The target is the DUF7644 domain-containing protein from Baoshanvirus.

Target sequence: MIKWLKDNVFNYKIKTYQICFLYRNTQKLYLRIDATTPAKAVKEAKEYINRFSTNKNDYKFLGVEED

Starting nanobody sequence: QWQLVESGGGLVQAGGSLRLSCTASGFTYPIERMGWYRQTAGNEREWVAFISRGGSPDYADSVKGRFTISRDNAKNTVYLQMNSLKPEDTAVYYCATETIPPGSGVRAVFYWGQGTPVTVSS

All structures and outcomes here are computed, with each verdict resting on the score of a predicted interface rather than on an experiment.

The binder mutant G105->A/A108->P, in CDR3, is predicted to bind far worse than the starting design and yields no reliable pose. G105 only grazes target I33 and E44, while A108 makes a backbone hydrogen bond with target R32. Proline lacks an amide hydrogen and may disrupt that pairing, although neither replacement is tested alone.

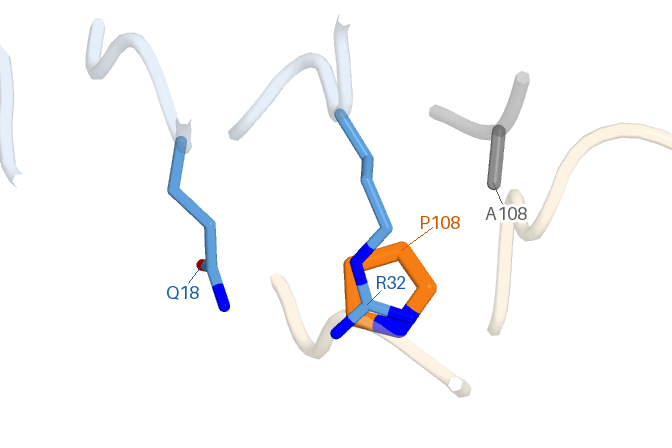
A108->P laid onto the earlier pose near target Q18 and R32, with the old side chain gray, the new one orange and target residues blue. These views use one predicted model apiece and draw its polar contacts as dashes; the text counts only contacts that most of the models share.

T99->V is predicted to be harmless but brings no gain, so the start remains the working design. Neither residue at this CDR3 position keeps a steady contact with the target. A new contact elsewhere, between binder Y29 and target F52, makes no evident difference.

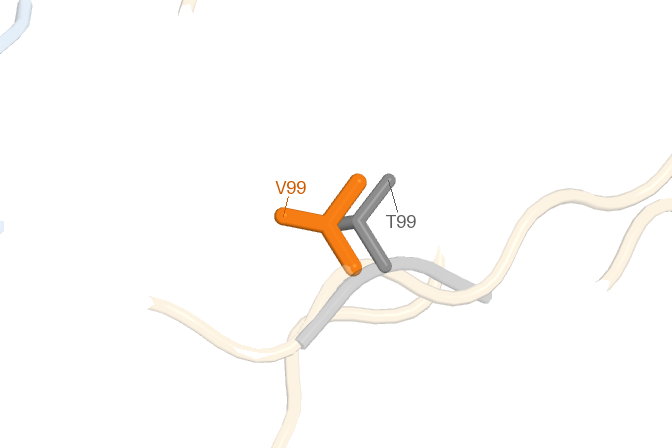
T99->V, with no target residue close enough to be drawn.

F110->L/Y111->G is far inferior by the score, and its pose is uncertain. In the working design, CDR3 residue F110 pairs its backbone with target Y30 and rests against target R32, while Y111 lies on target L29. Removing both rings probably costs packing, and glycine may also loosen the paired strand.

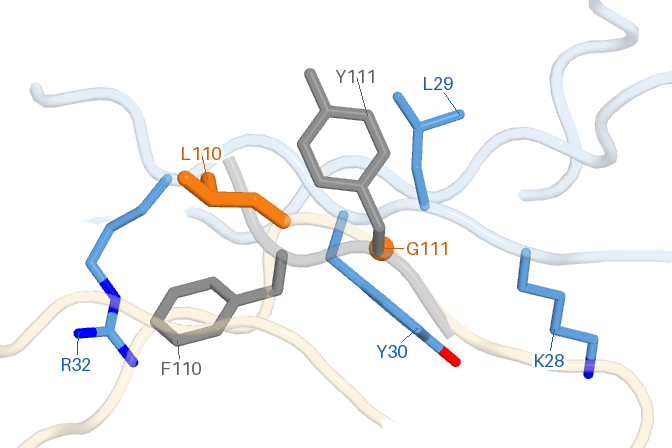
F110->L/Y111->G laid onto the earlier pose, with target K28, L29, Y30 and R32.

Y111->F is predicted to be harmful. Phenylalanine retains the ring that could cover target L29, yet the complex is no longer modelled with confidence. The hydroxyl appears to matter, though the contacts do not show why.

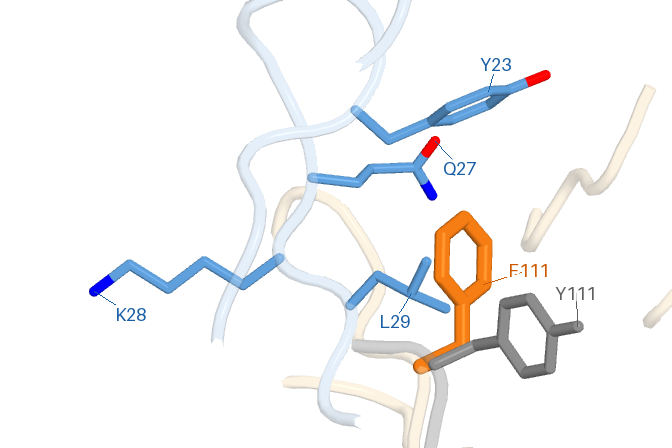
Y111->F beside target Y23, Q27, K28 and L29.

The CDR3 pair R107->Y/V109->T is predicted to be severely damaging, leaving no dependable pose. R107 forms a salt bridge with target D34, a hydrogen bond with target T16 and a backbone pairing with target R32, while V109 sits against target L31 and Y48. The mutant removes a charge, adds a ring and puts a hydroxyl on a hydrophobic surface, any of which could contribute.

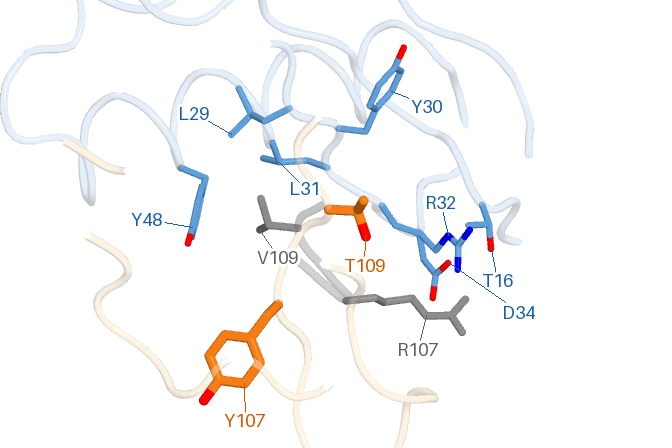
R107->Y/V109->T laid onto the earlier pose, with target residues including T16, L31, D34 and Y48.

V106->G/F110->W is predicted to bind much worse and cannot be placed reliably. V106, in CDR3, fits against target L31, I33 and Y48, and glycine has no side chain to fill that space. This loss is a plausible cause, but the mutant does not separate it from the larger ring beside target R32.

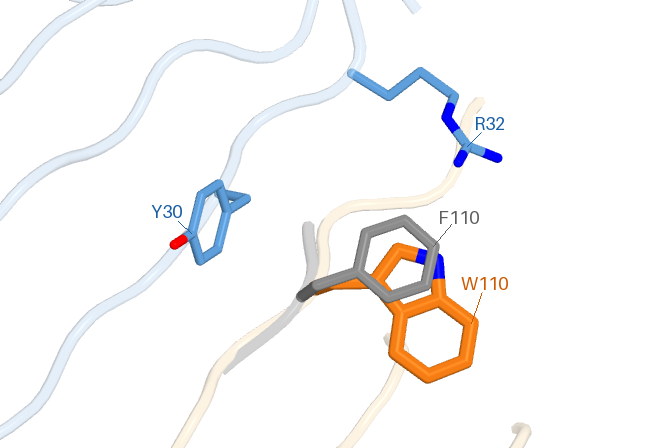
F110->W laid onto the earlier pose, next to target Y30 and R32.

V109->I is predicted to be helpful and enters the working design. Isoleucine keeps the contacts with target L31 and Y48 and also reaches target L29. Its extra carbon seems to fill this hydrophobic patch more completely while preserving valine's branched shape.

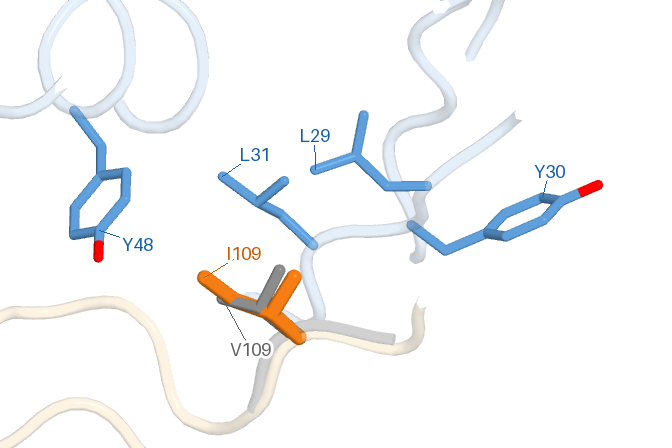
V109->I among target L29, Y30, L31 and Y48.

I109->Y is far inferior by the score, so isoleucine stays. Its fit against target L29, L31 and Y48 gives way to an uncertain pose, which suggests that a rigid ring with a polar tip is too large for the site.

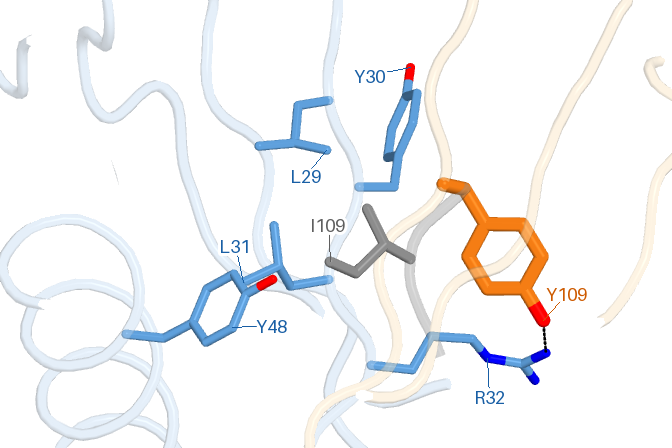
I109->Y with target L29, Y30, L31, R32 and Y48.

V106->E/F110->M is predicted to be very harmful, and no trustworthy complex emerges. Methionine could in principle keep the backbone bond that F110 makes with target Y30. Glutamate, however, would bring a charge to where V106 meets target L31, I33 and Y48, a likely cost that is not isolated here.

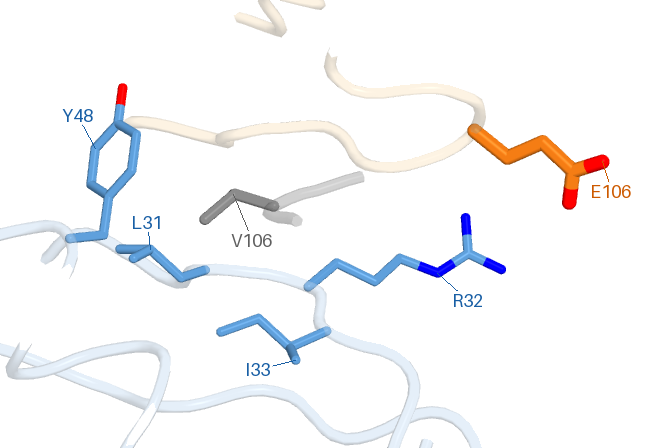
V106->E laid onto the earlier pose, facing target L31, R32, I33 and Y48.

With R107->W alone, the nanobody is predicted to bind far worse and has no well-defined pose. Arginine lies along target R32 and D34 and pairs with the charge of D34. Tryptophan cannot form that salt bridge, and its broad ring may fit poorly where a flexible chain lay.

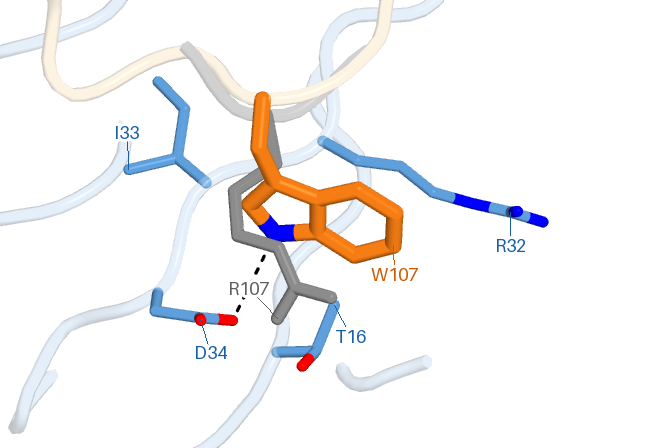
R107->W near target T16, R32, I33 and D34.

S104->T, in CDR3, is predicted to be advantageous and is carried forward. Serine touches target Y48, whereas threonine touches both Y48 and F52 on the target's helix. The added methyl group probably offers these rings more nonpolar surface.

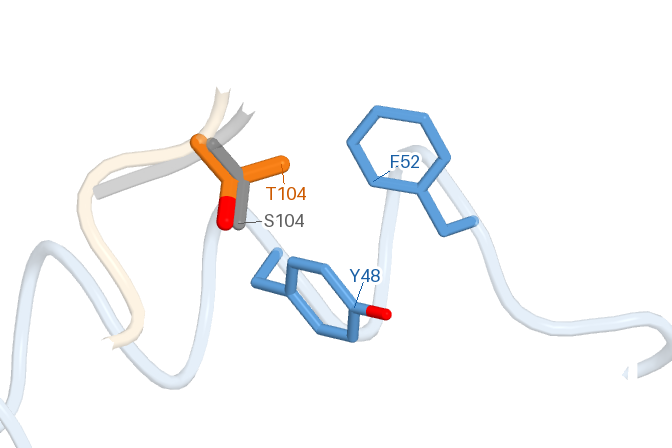
S104->T against target Y48 and F52.

P101->V/I109->L is much inferior by the score, with no reliable placement. CDR3 residue P101 rests on target Y48, and I109 on target L29, L31 and Y48. Both replacements remain hydrophobic, so the loss may reflect shape, through either a less rigid loop or leucine's different branching.

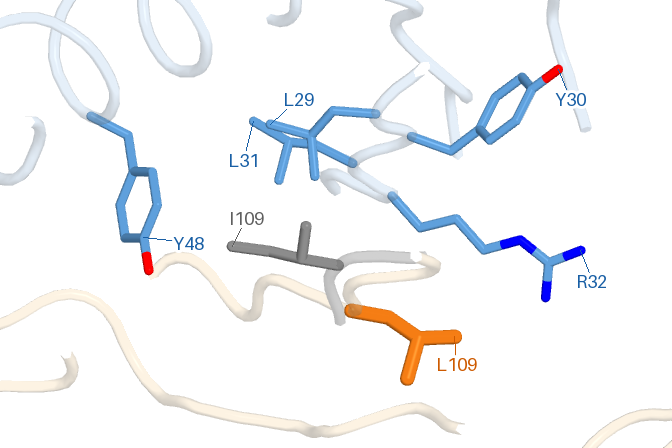
I109->L with target L29, Y30, L31, R32 and Y48.

D58->N/F110->W is predicted to bind better, and both replacements join the working design. Binder position 58, in CDR2, has no lasting target contact before or after. W110, like F110, pairs with the backbone of target Y30 and leans on target R32, so the contacts do not explain the gain. Tryptophan is evidently acceptable here, which points to V106->G as the likelier problem in the earlier pair.

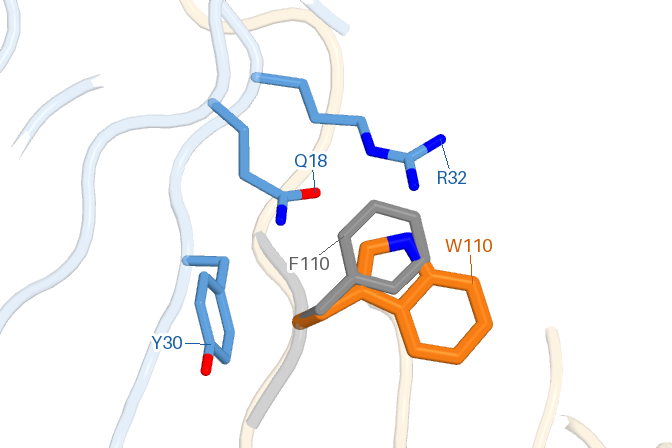
F110->W beside target Q18, Y30 and R32.

I109->K is predicted to be highly damaging and leaves the pose unresolved. Lysine would put a charge where isoleucine covers target L29, L31 and Y48, and the cost of burying it is a likely explanation.

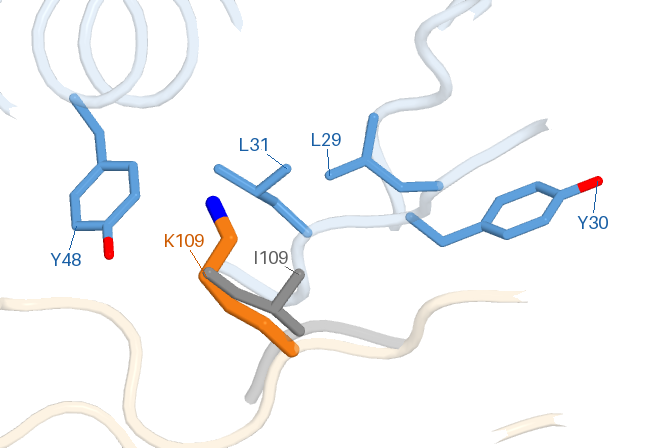
I109->K laid onto the earlier pose, among target L29, Y30, L31 and Y48.

G105->K is predicted to be tolerated, without gain, and is not kept. Glycine only brushes target R32, I33, D34 and E44, whereas lysine lies against E44 and forms a salt bridge with it. The attraction may be offset by the cost of ordering a long, hydrated side chain.

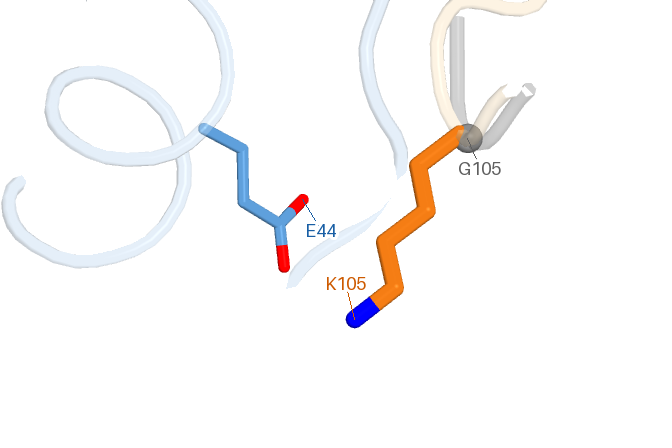
G105->K next to target E44.

A108->S/W110->E is superior by the score and becomes the working design. Both backbone pairings persist, binder 108 with target R32 and binder 110 with target Y30, while the ring's contact with R32 disappears. A more polar, negative surface may suit that arginine, but E110 shows no salt bridge, and neither replacement can be credited alone.

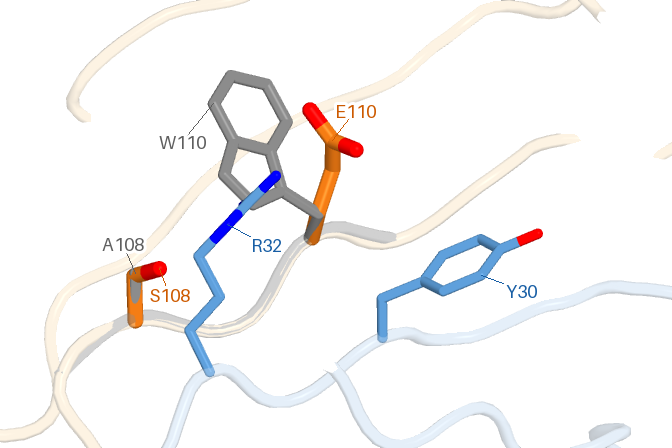
A108->S/W110->E with target Y30 and R32.

S108->Q/E110->Y is predicted to bind far worse. The backbone bonds survive, Q108 adds a hydrogen bond to target R32, and Y110 settles against the same residue, so the contacts do not account for the drop. Crowding around R32 and loss of the negative charge are both possible.

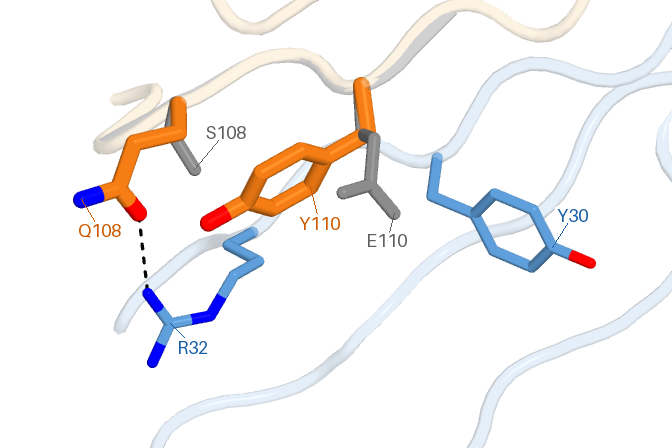
S108->Q/E110->Y beside target Y30 and R32.

S108->D is predicted to be harmless but no improvement, and serine is retained. Aspartate keeps the backbone pairing with target R32 and adds packing and a salt bridge to it, while binder T104 regains contact with target F52. With E110 already nearby, another acid may have little to add.

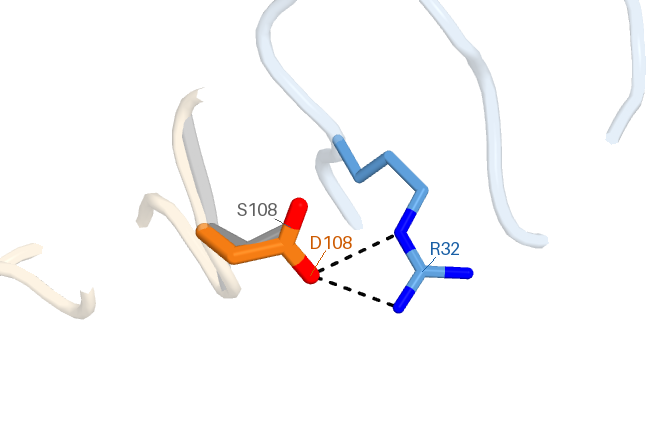
S108->D facing target R32.

I100->R/R107->L is level with the working design by the score and is not adopted. CDR3 position 100 makes no steady target contact in either form. L107 loses the links to target T16 and D34 but keeps its backbone bond and packing with target R32, and binder T104 again reaches target F52. The salt bridge thus seems dispensable in this setting, hinting that ring shape hurt the aromatic mutants at 107, although R100 may compensate.

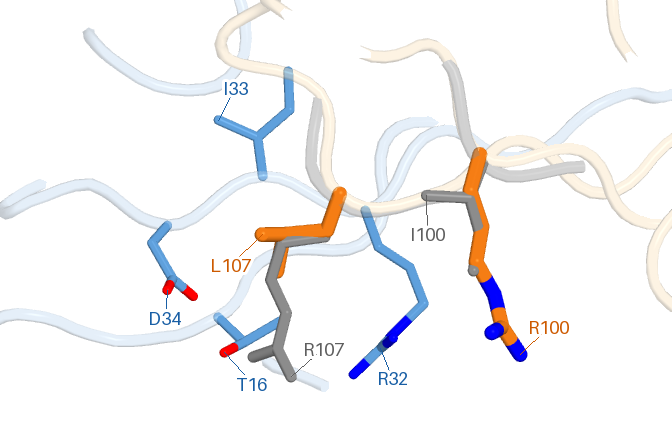
I100->R/R107->L with target T16, R32, I33 and D34.

The best design carries D58->N/S104->T/A108->S/V109->I/F110->E. It is predicted to bind far better than the start, and its interface is modelled with confidence.

Final nanobody sequence: QWQLVESGGGLVQAGGSLRLSCTASGFTYPIERMGWYRQTAGNEREWVAFISRGGSPNYADSVKGRFTISRDNAKNTVYLQMNSLKPEDTAVYYCATETIPPGTGVRSIEYWGQGTPVTVSS

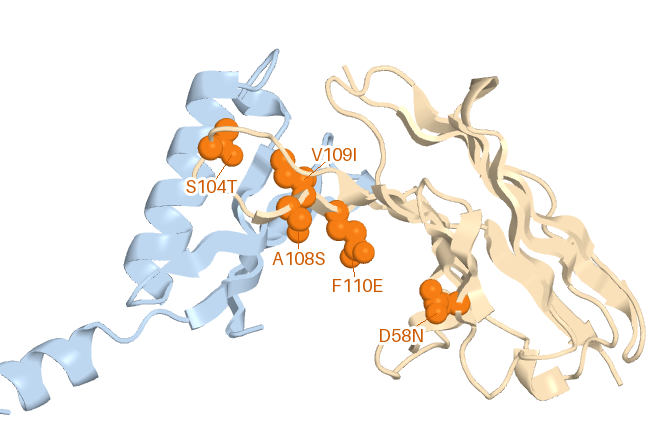
The whole final complex, with the target pale blue, the binder pale orange and side chains that differ from the start as orange spheres.

For this target, the predictions favor a binder that lays a strand along the target's own, with backbone bonds from R107 and S108 to target R32, from E110 to target Y30, and from framework W112 to target K28. Binder E98 adds a salt bridge to target R32, and framework Q1, W2, R45 and Q114 supply further contacts, though none of these five is varied.

The clearest side-chain preferences lie over target L29, L31, I33 and Y48. There the predictions favor isoleucine at binder 109, threonine at 104 and tyrosine at 111, with V106 and P101 best retained on the evidence of paired mutants. Near target R32, they favor a small polar or acidic residue at 108 together with glutamate at 110, and a non-aromatic chain such as arginine or possibly leucine at 107.

They disfavor tyrosine or lysine at 109, phenylalanine at 111 and aromatic rings at 107. Paired mutants also argue against glycine or glutamate at 106, proline at 108, and glutamine at 108 combined with tyrosine at 110. Extra salt bridges from 105 or 108 bring no predicted gain, whereas small nonpolar additions at 104 and 109 do.